# Supplementary note: substitutions in a 69-residue minibinder against an oxidoreductase subunit

The target is NAD(P)H-dependent oxidoreductase subunit E from a Dehalococcoidia bacterium, and the sequence used may be one domain of it.

Target sequence: MERVEMMTTVAVDKADEIVDKYEGKSNALIQILLEIQHEDRWLSKEVLTRVGERLATPLSQIYQIATFYKAFSLAPRGQHMVTACMGR

Starting minibinder, the first baseline: PSAAELEAMALRYLAYALRMAKEDKRRARRSLRRARRTARRLAEEKGEYRLARKLMTIHKFIRMYVNNQ

In silico complex, binder last:
Amino acid sequence: MERVEMMTTVAVDKADEIVDKYEGKSNALIQILLEIQHEDRWLSKEVLTRVGERLATPLSQIYQIATFYKAFSLAPRGQHMVTACMGR
Amino acid sequence: PSAAELEAMALRYLAYALRMAKEDKRRARRSLRRARRTARRLAEEKGEYRLARKLMTIHKFIRMYVNNQ
């Protein structure tokens, strides 16, 4: 069993918990992603896929939000990330 | 401005709207309008239709978030 599989399961369980909090409503997508990122500091492909499934939202749209999220730190302390580099 | 500059402007307006969503809906909504206008300039003036569509998808979800605050 890969360590990625164990970490993915824990992260997906937490994401499901947050989605349940907002009743699986797609209009809460931003709130859901903000809360997940607050817990994990980043958004994995597996978590984003699960959120898209739960919200019945195309994965391409989920990725567009997640990419925006990575390009702009939502908190001053979160300025370090590959997406925060000087636009290479 | 270049296409890259317009994209950067639109992203800054979107980020500002997200930051202001709970604090000042008026400022958040104004910034959303500016982001939309900037995305339209990307399509109309620079021919960047795919990029403009991407920005408008982000805009849609931020608008829903702002409206729910």
């Amino acid at each position: 069993m890969e360590r990625v599989e164990m970490m993915t399961t824990v992260a997906v369980d937490k994401a499901d918990e947050i989605v349940d909090k907002y009743e699986g409503k797609s209009n809460a997508l931003i709130q859901i992603l903000l809360e997940i990122q607050h817990e994990d500091r980043w958004l994995s492909k597996e978590v984003l896929t699960r959120v898209g499934e739960r919200l019945a939202t195309p994965l391409s749209q989920i990725y567009q939000i997640a990419t925006f999220y990575k390009a702009f730190s939502l908190a001053p302390r979160g300025q370090h990330m590959v997406t925060a580099c000087m636009g290479r | 401005p270049s296409a890259a500059e317009l994209e950067a402007m639109a992203l800054r307006y979107l980020a500002y709207a997200l930051r202001m969503a709970k604090e000042d809906k008026r400022r958040a909504r104004r910034s959303l309008r500016r982001a939309r206008r900037t995305a339209r300039r990307l399509a109309e003036e620079k021919g960047e239709y795919r990029l403009a569509r991407k920005l408008m998808t982000i805009h849609k979800f931020i608008r829903m978030y702002v409206n729910n605050q």

All structures and effects described here come from computation on modelled interfaces, and none has been measured in an experiment.

## Position 61 on the third helix

The first candidate has tyrosine in place of Phe61, on the binder's third helix. In the baseline, the Phe61 ring lies against Leu29, Ile30, Gln61 and Ile65 of the target, a mostly greasy surface with one polar member. This candidate is expected to be a stronger binder, and it becomes the new baseline. Tyr61 keeps all four of those contacts and adds a hydrogen bond to the target's Gln61, while the binder's Thr57 gives up its own hydrogen bond to the target's Gln64. The likely reason for the gain is that tyrosine keeps the aromatic ring and adds a hydroxyl group that can satisfy a polar neighbour.

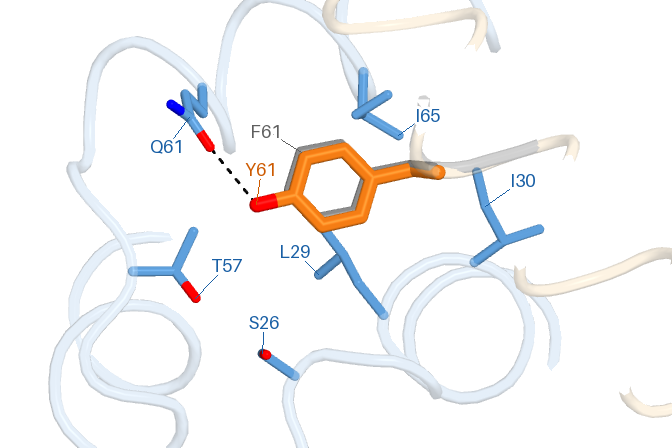
Tyrosine (orange) in place of the binder's Phe61 (gray), beside target residues Leu29, Ile30, Gln61 and Ile65 (blue). Throughout, dashed lines are the polar contacts of just the one model drawn; a bond that most other predictions lack is treated as absent in the text.

## The first helix and the far end of the third

The next candidate has threonine in place of Leu18, on the first helix. Leu18 sits at the edge of the interface, making only slight contact with the target's Ile30 and Phe68. Predicted affinity is lower with the threonine, so the baseline stays as it was. Thr18 now rests against the target's Leu74 and no longer meets Ile30 or Phe68. A plausible reading is that the hydroxyl of threonine gains nothing from a greasy partner such as Leu74, since no hydrogen bond is modelled here.

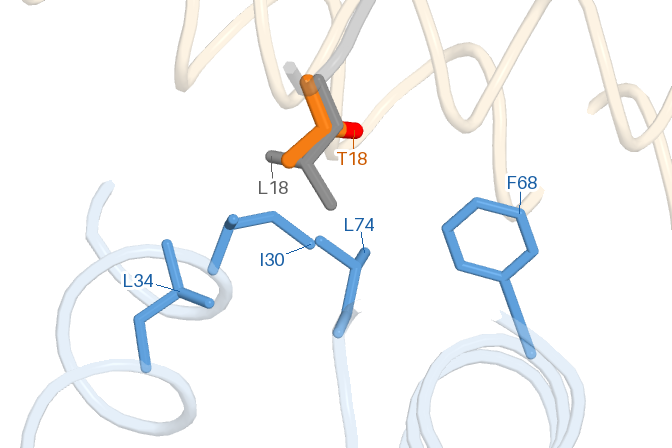
Threonine in place of the binder's Leu18, with target residues Ile30, Phe68 and Leu74 nearby.

Two substitutions come together in the following candidate: glycine in place of Ala15 on the first helix, and glutamate in place of Tyr65 on the third. Ala15 touches the target's Phe72, and Tyr65 covers Ile30, Gln31 and Leu34. The candidate ranks far worse than the baseline, which is kept. The model no longer places the binder reliably on the target, so there are no new contacts to compare. Putting a negative charge where an aromatic ring covered Ile30 and Leu34 probably hurts, but the glycine may contribute too, and this candidate cannot separate them.

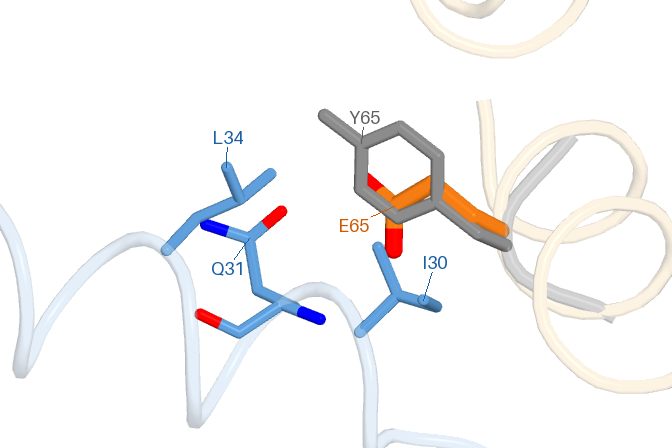
Glutamate in place of the binder's Tyr65, laid onto the baseline's pose, near target residues Ile30, Gln31 and Leu34.

Another candidate combines phenylalanine in place of Leu11, serine in place of Lys60 and leucine in place of Tyr65. In the baseline, Leu11 on the first helix lies against the target's Phe68 and Phe72. On the third helix, Lys60 makes marginal contact with Gln61, and Tyr65 again covers Ile30, Gln31 and Leu34. This one is expected to be a far weaker binder, and the baseline does not change. Here too the modelled binding position becomes unreliable. Leucine at 65 is still greasy but has neither the ring nor the hydroxyl of tyrosine, which may matter beside a surface that is part greasy and part polar. With three changes at once, no single one can be blamed.

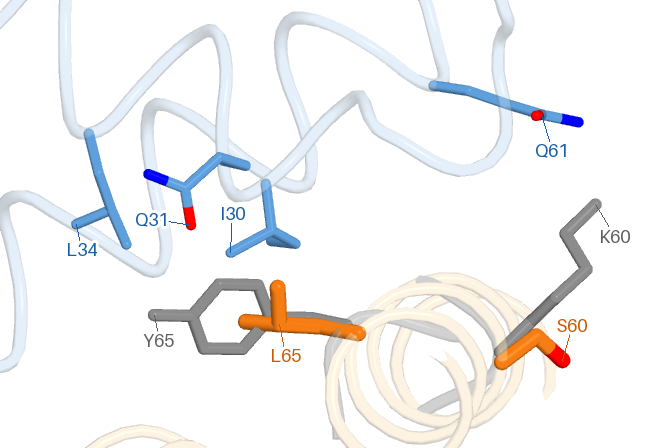
Leucine in place of the binder's Tyr65 and serine in place of Lys60, laid onto the baseline's pose, near target residues Ile30, Gln31, Leu34 and Gln61.

The candidate after that pairs arginine in place of Leu11 with glutamate in place of Tyr65. The old residues are the ones just described: Leu11 against Phe68 and Phe72, Tyr65 over Ile30, Gln31 and Leu34. Predicted affinity is far lower, and the baseline stands. This time the complex can be read. Arg11 still lies along Phe68 but loses Phe72, and Glu65 keeps only faint contact with Asn27, Ile30 and Gln31, with Leu34 left uncovered. Nearby, the binder's Ala15 loses Phe72 while Leu18 gains Ile30. The weakened contacts at 65 fit the idea that a charged side chain suits this greasy patch poorly, though the arginine may share the cost.

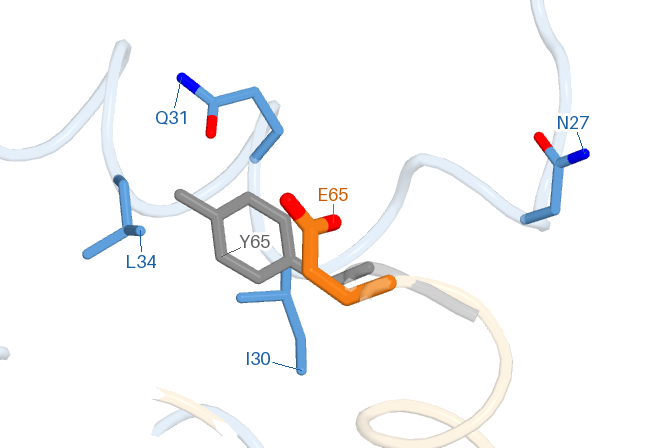
Glutamate in place of the binder's Tyr65, near target residues Asn27, Ile30, Gln31 and Leu34.

Three substitutions make up the next candidate: lysine in place of Leu11, leucine in place of Lys46 and glutamine in place of Met64. Leu11 touches Phe68 and Phe72, Lys46 on the second helix has no lasting contact with the target, and Met64 on the third helix lies against the target's Asn27. The candidate ranks better than the baseline and replaces it, so all three changes are carried forward. Lys11 keeps Phe68 but not Phe72, Leu46 remains free of the target, and Gln64 still meets Asn27. Glutamine may suit polar Asn27 better than methionine does, but the gain belongs to the set and cannot be divided among its members.

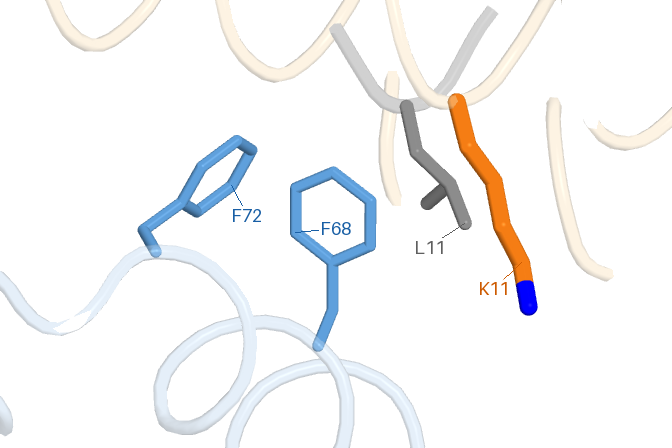
Lysine in place of the binder's Leu11, near target residues Phe68 and Phe72.

Next come threonine in place of Ala15 and threonine in place of Leu18, both on the first helix. In the current baseline, Ala15 only grazes the target's Phe68, and Leu18 only grazes Ile30. Together they are expected to give a stronger binder, and both enter the new baseline. Thr15 touches Phe68 as lightly as alanine did. Thr18 now lies against the target's Tyr69 and forms a hydrogen bond with it. Elsewhere, the binder's Ile62 exchanges Phe68 for Tyr69, and Thr57 loses its contact with Gln64. Threonine at 18 ranked worse in an earlier background, where it met Leu74 instead, so its value seems to depend on reaching a polar partner. What Thr15 adds is not isolated.

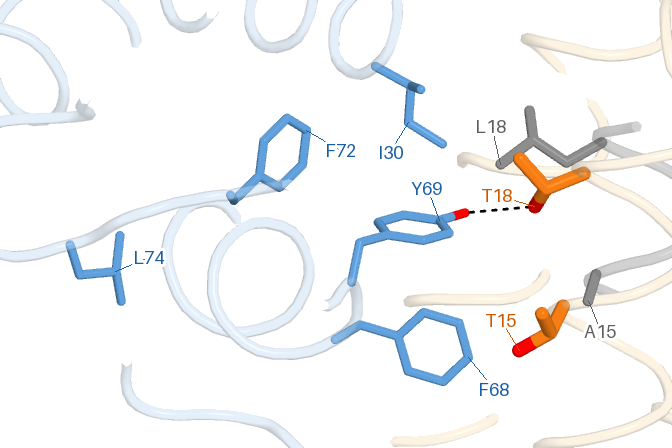
Threonine in place of the binder's Leu18 and of Ala15, near target residues Ile30, Phe68, Tyr69, Phe72 and Leu74.

## The second helix

One candidate has lysine in place of Arg27, on the second helix. Arg27 has no steady contact with the target. The candidate ranks lower than the baseline, which is retained. Lys27 makes no steady contact either, and both side chains carry a positive charge, so the modelled contacts give no explanation for the drop.

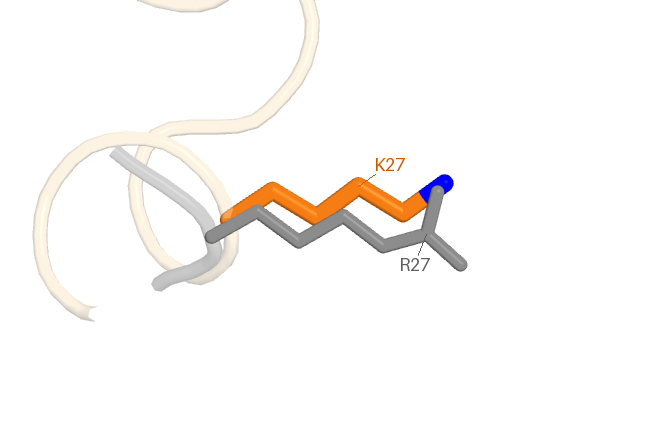
Lysine in place of the binder's Arg27, with no target residue close enough to be drawn.

## Where the first and third helices meet Ile30 and Tyr69

The following candidate places valine in place of Ile62, on the third helix. Ile62 touches the target's Ile30 and Tyr69. Predicted affinity is higher with the valine, which becomes part of the baseline. Val62 keeps Ile30 and lets go of Tyr69. A slightly smaller greasy side chain is evidently tolerated against Ile30 in the model, but a lost contact does not explain a gain, and the cause stays open.

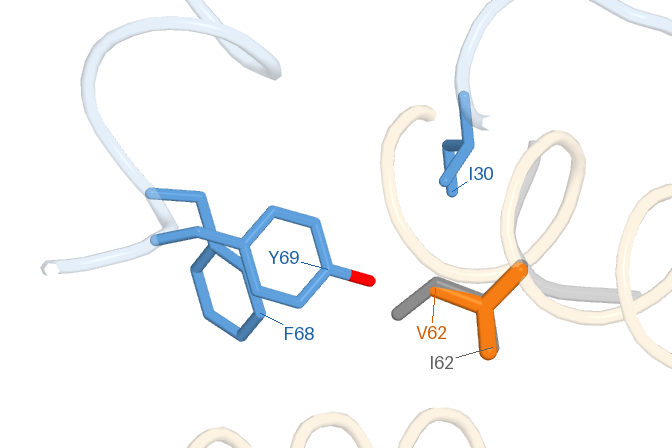
Valine in place of the binder's Ile62, near target residues Ile30, Phe68 and Tyr69.

Back on the first helix, a candidate carries leucine in place of Thr18. Thr18 lies against the target's Tyr69 and is hydrogen-bonded to it. The leucine version is expected to be a weaker binder, so Thr18 stays in the baseline. Leu18 reaches Ile30, Phe68 and Tyr69, more residues than threonine does, but it cannot form the hydrogen bond. Losing that bond is the likely cost, and because this is a single substitution, it supports threonine at 18 in the present background.

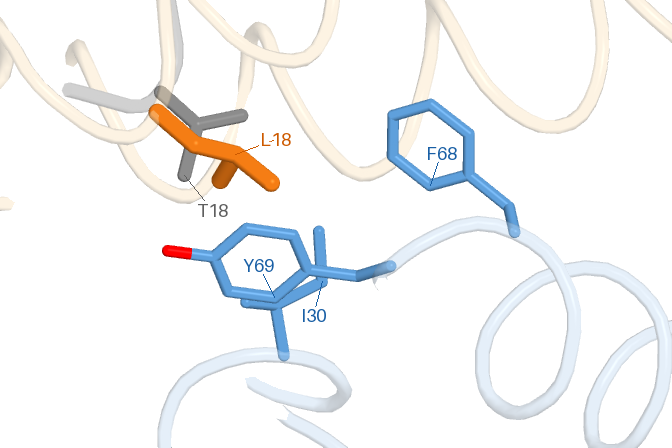
Leucine in place of the binder's Thr18, near target residues Ile30, Phe68 and Tyr69.

## The third helix against Gln61, Gln64 and Ile65

Another candidate has leucine in place of Thr57, which rests against the target's Gln61. It ranks level with the baseline, and the baseline is left unchanged. Leu57 touches both Gln61 and Gln64, but the binder's Tyr61 loses its packing against Gln61. The gain and the loss may roughly cancel, as a larger greasy side chain has little special to offer two polar glutamines.

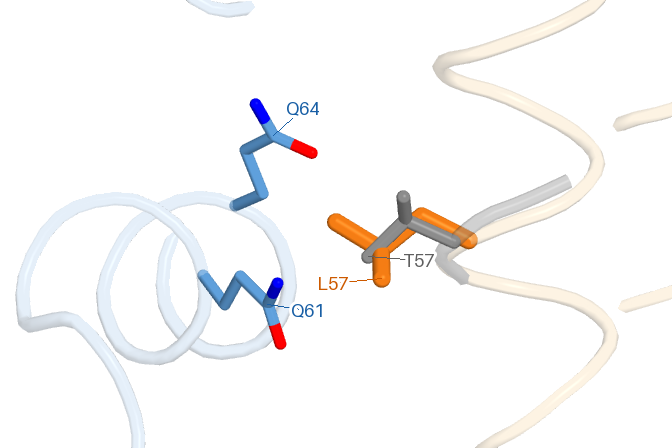
Leucine in place of the binder's Thr57, near target residues Gln61 and Gln64.

The next candidate has valine in place of Ile58, which is in contact with the target's Ile65 and Phe68. Predicted affinity is essentially unchanged, and Ile58 is kept. Val58 meets the same two residues. Both side chains are greasy and close in size, which probably accounts for the similar result.

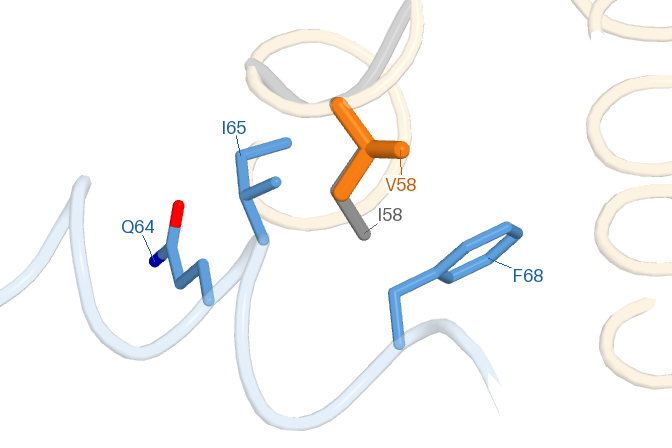
Valine in place of the binder's Ile58, near target residues Gln64, Ile65 and Phe68.

Position 61 returns with asparagine in place of Tyr61. The tyrosine covers Leu29, Ile30, Gln61 and Ile65, and is hydrogen-bonded to Gln61. The candidate ranks far worse, and the baseline keeps its tyrosine. The model can no longer settle on a binding position. Asparagine is small and polar and has no ring to cover the greasy residues, which is the likely reason, and here no other substitution shares the blame.

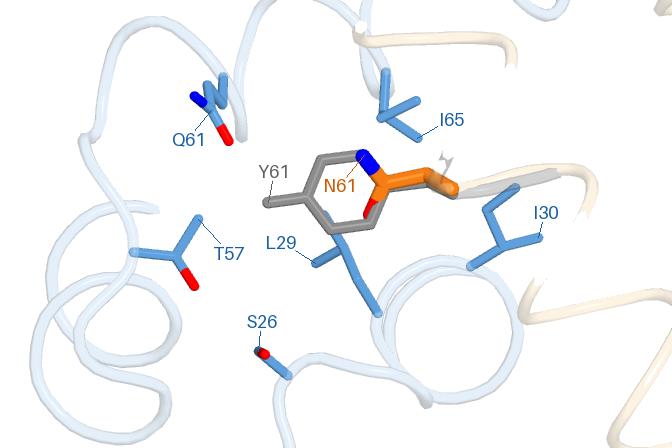
Asparagine in place of the binder's Tyr61, laid onto the baseline's pose, near target residues Leu29, Ile30, Gln61 and Ile65.

A triple candidate has lysine in place of Thr57, leucine in place of Lys60 and arginine in place of Tyr61. Thr57 touches Gln61, Lys60 only brushes it, and Tyr61 makes the contacts just listed. The combination is expected to be a far weaker binder, and none of it is adopted. Lys57 has only faint contact with Gln61 and Gln64, and Leu60 has none that lasts. Arg61 still lies against Leu29, Ile30 and Ile65, and hydrogen-bonds to Gln61 and to the backbone of the target's Ser26. Ile58 also gains Gln64. Even with these hydrogen bonds, a charged side chain probably replaces an aromatic ring poorly on this greasy surface, though the three effects are not separated.

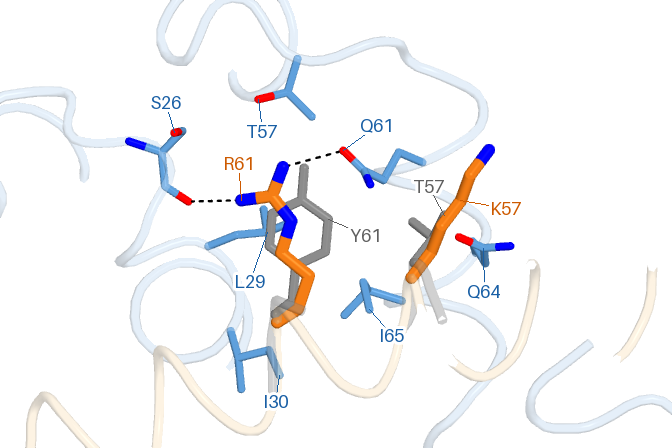
Arginine in place of the binder's Tyr61 and lysine in place of Thr57, near target residues Ser26, Leu29, Ile30, Gln61, Gln64 and Ile65.

A further candidate joins threonine in place of Lys54, arginine in place of Lys60 and histidine in place of Asn68, all on the third helix. Lys54 and Lys60 make slight contact with Gln64 and Gln61 respectively, while the Asn68 side chain hydrogen-bonds to the backbone of the target's Asn27. The candidate ranks far lower, and the baseline holds. Thr54 now lies against Gln64, Arg60 hydrogen-bonds to Gln61, and His68 touches Asn27 without the former hydrogen bond. That lost bond is the one clear deficit among the contacts and may contribute, but the drop cannot be assigned to one change.

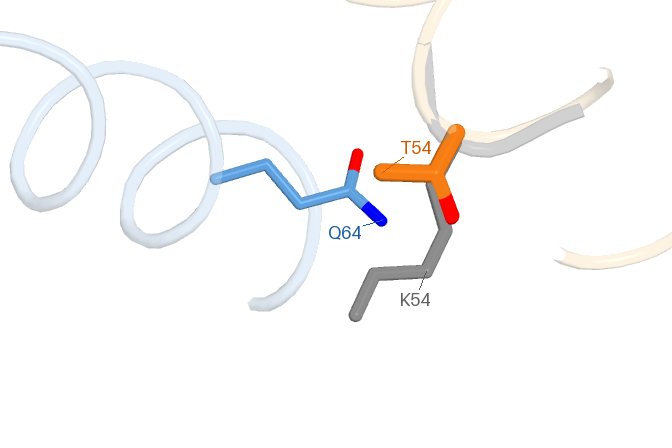
Threonine in place of the binder's Lys54, near target residue Gln64.

The next candidate pairs glutamine in place of Lys60 with isoleucine in place of Val62. Lys60 brushes the target's Gln61, and Val62 touches Ile30. Predicted affinity is far lower, and neither change is kept. Gln60 loses its slight contact, while Ile62 keeps Ile30 and regains Tyr69. These small shifts do not explain so large a drop, and the two substitutions are not tested apart.

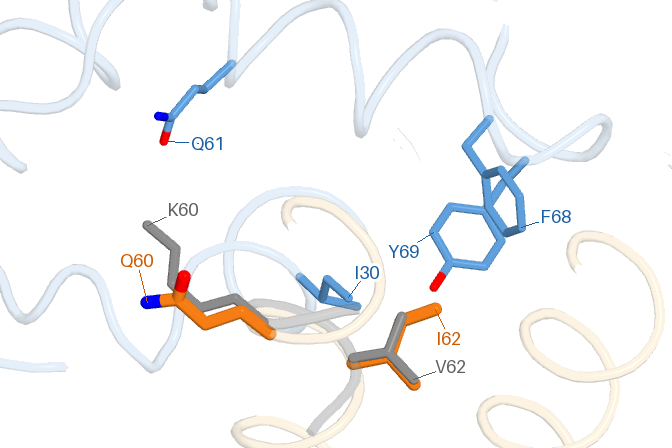
Isoleucine in place of the binder's Val62 and glutamine in place of Lys60, near target residues Ile30, Gln61, Phe68 and Tyr69.

## The final design

The best design overall is the baseline that stands after this candidate. It differs from the start by Lys11, Thr15, Thr18, Leu46, Tyr61, Val62 and Gln64, and it is expected to be a far stronger binder than the starting design.

Final sequence: PSAAELEAMAKRYLTYATRMAKEDKRRARRSLRRARRTARRLAEELGEYRLARKLMTIHKYVRQYVNNQ

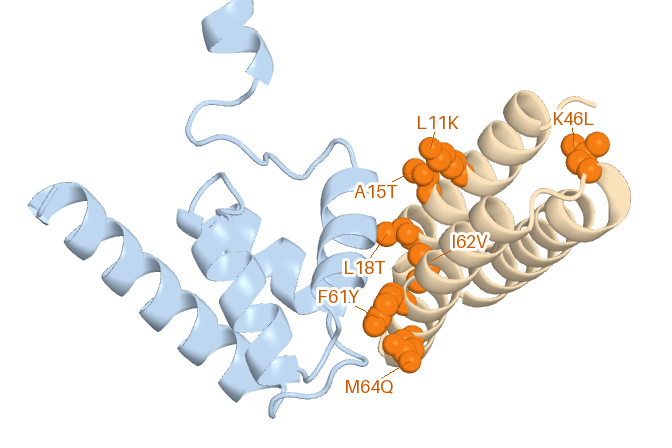
The whole final complex, with the target in pale blue, the binder in pale orange and the side chains that differ from the start as orange spheres.

## What this target wants from a binder

The predictions favor a third helix that carries most of the interface, with the first helix in support. The clearest lesson is at position 61, where an aromatic ring with a hydroxyl suits Leu29, Ile30 and Ile65 together with Gln61. Phenylalanine ranks lower there, and asparagine far lower. Arginine also fails, though only in company.

Position 65 appears to want its tyrosine over Ile30, Gln31 and Leu34, since every candidate with glutamate or leucine there ranks far worse, always alongside other changes. Position 58 needs a greasy side chain against Ile65 and Phe68, and isoleucine and valine serve about equally. At 62, valine is favored over isoleucine against Ile30, for reasons the contacts do not show. Position 57 accepts threonine or leucine beside the glutamines.

On the first helix, threonine at 18 is favored when it can hydrogen-bond to Tyr69, but not in the earlier background where it could not. Lysine at 11 and glutamine at 64 belong to a favorable set, without proof of their separate worth. Keeping Asn68, with its hydrogen bond to the backbone of Asn27, and Lys60 is the cautious choice, because the candidates that change them rank far worse, though never through a single substitution. Above all, the predictions advise against putting charged or small polar side chains where an aromatic ring covers the greasy surface around Ile30.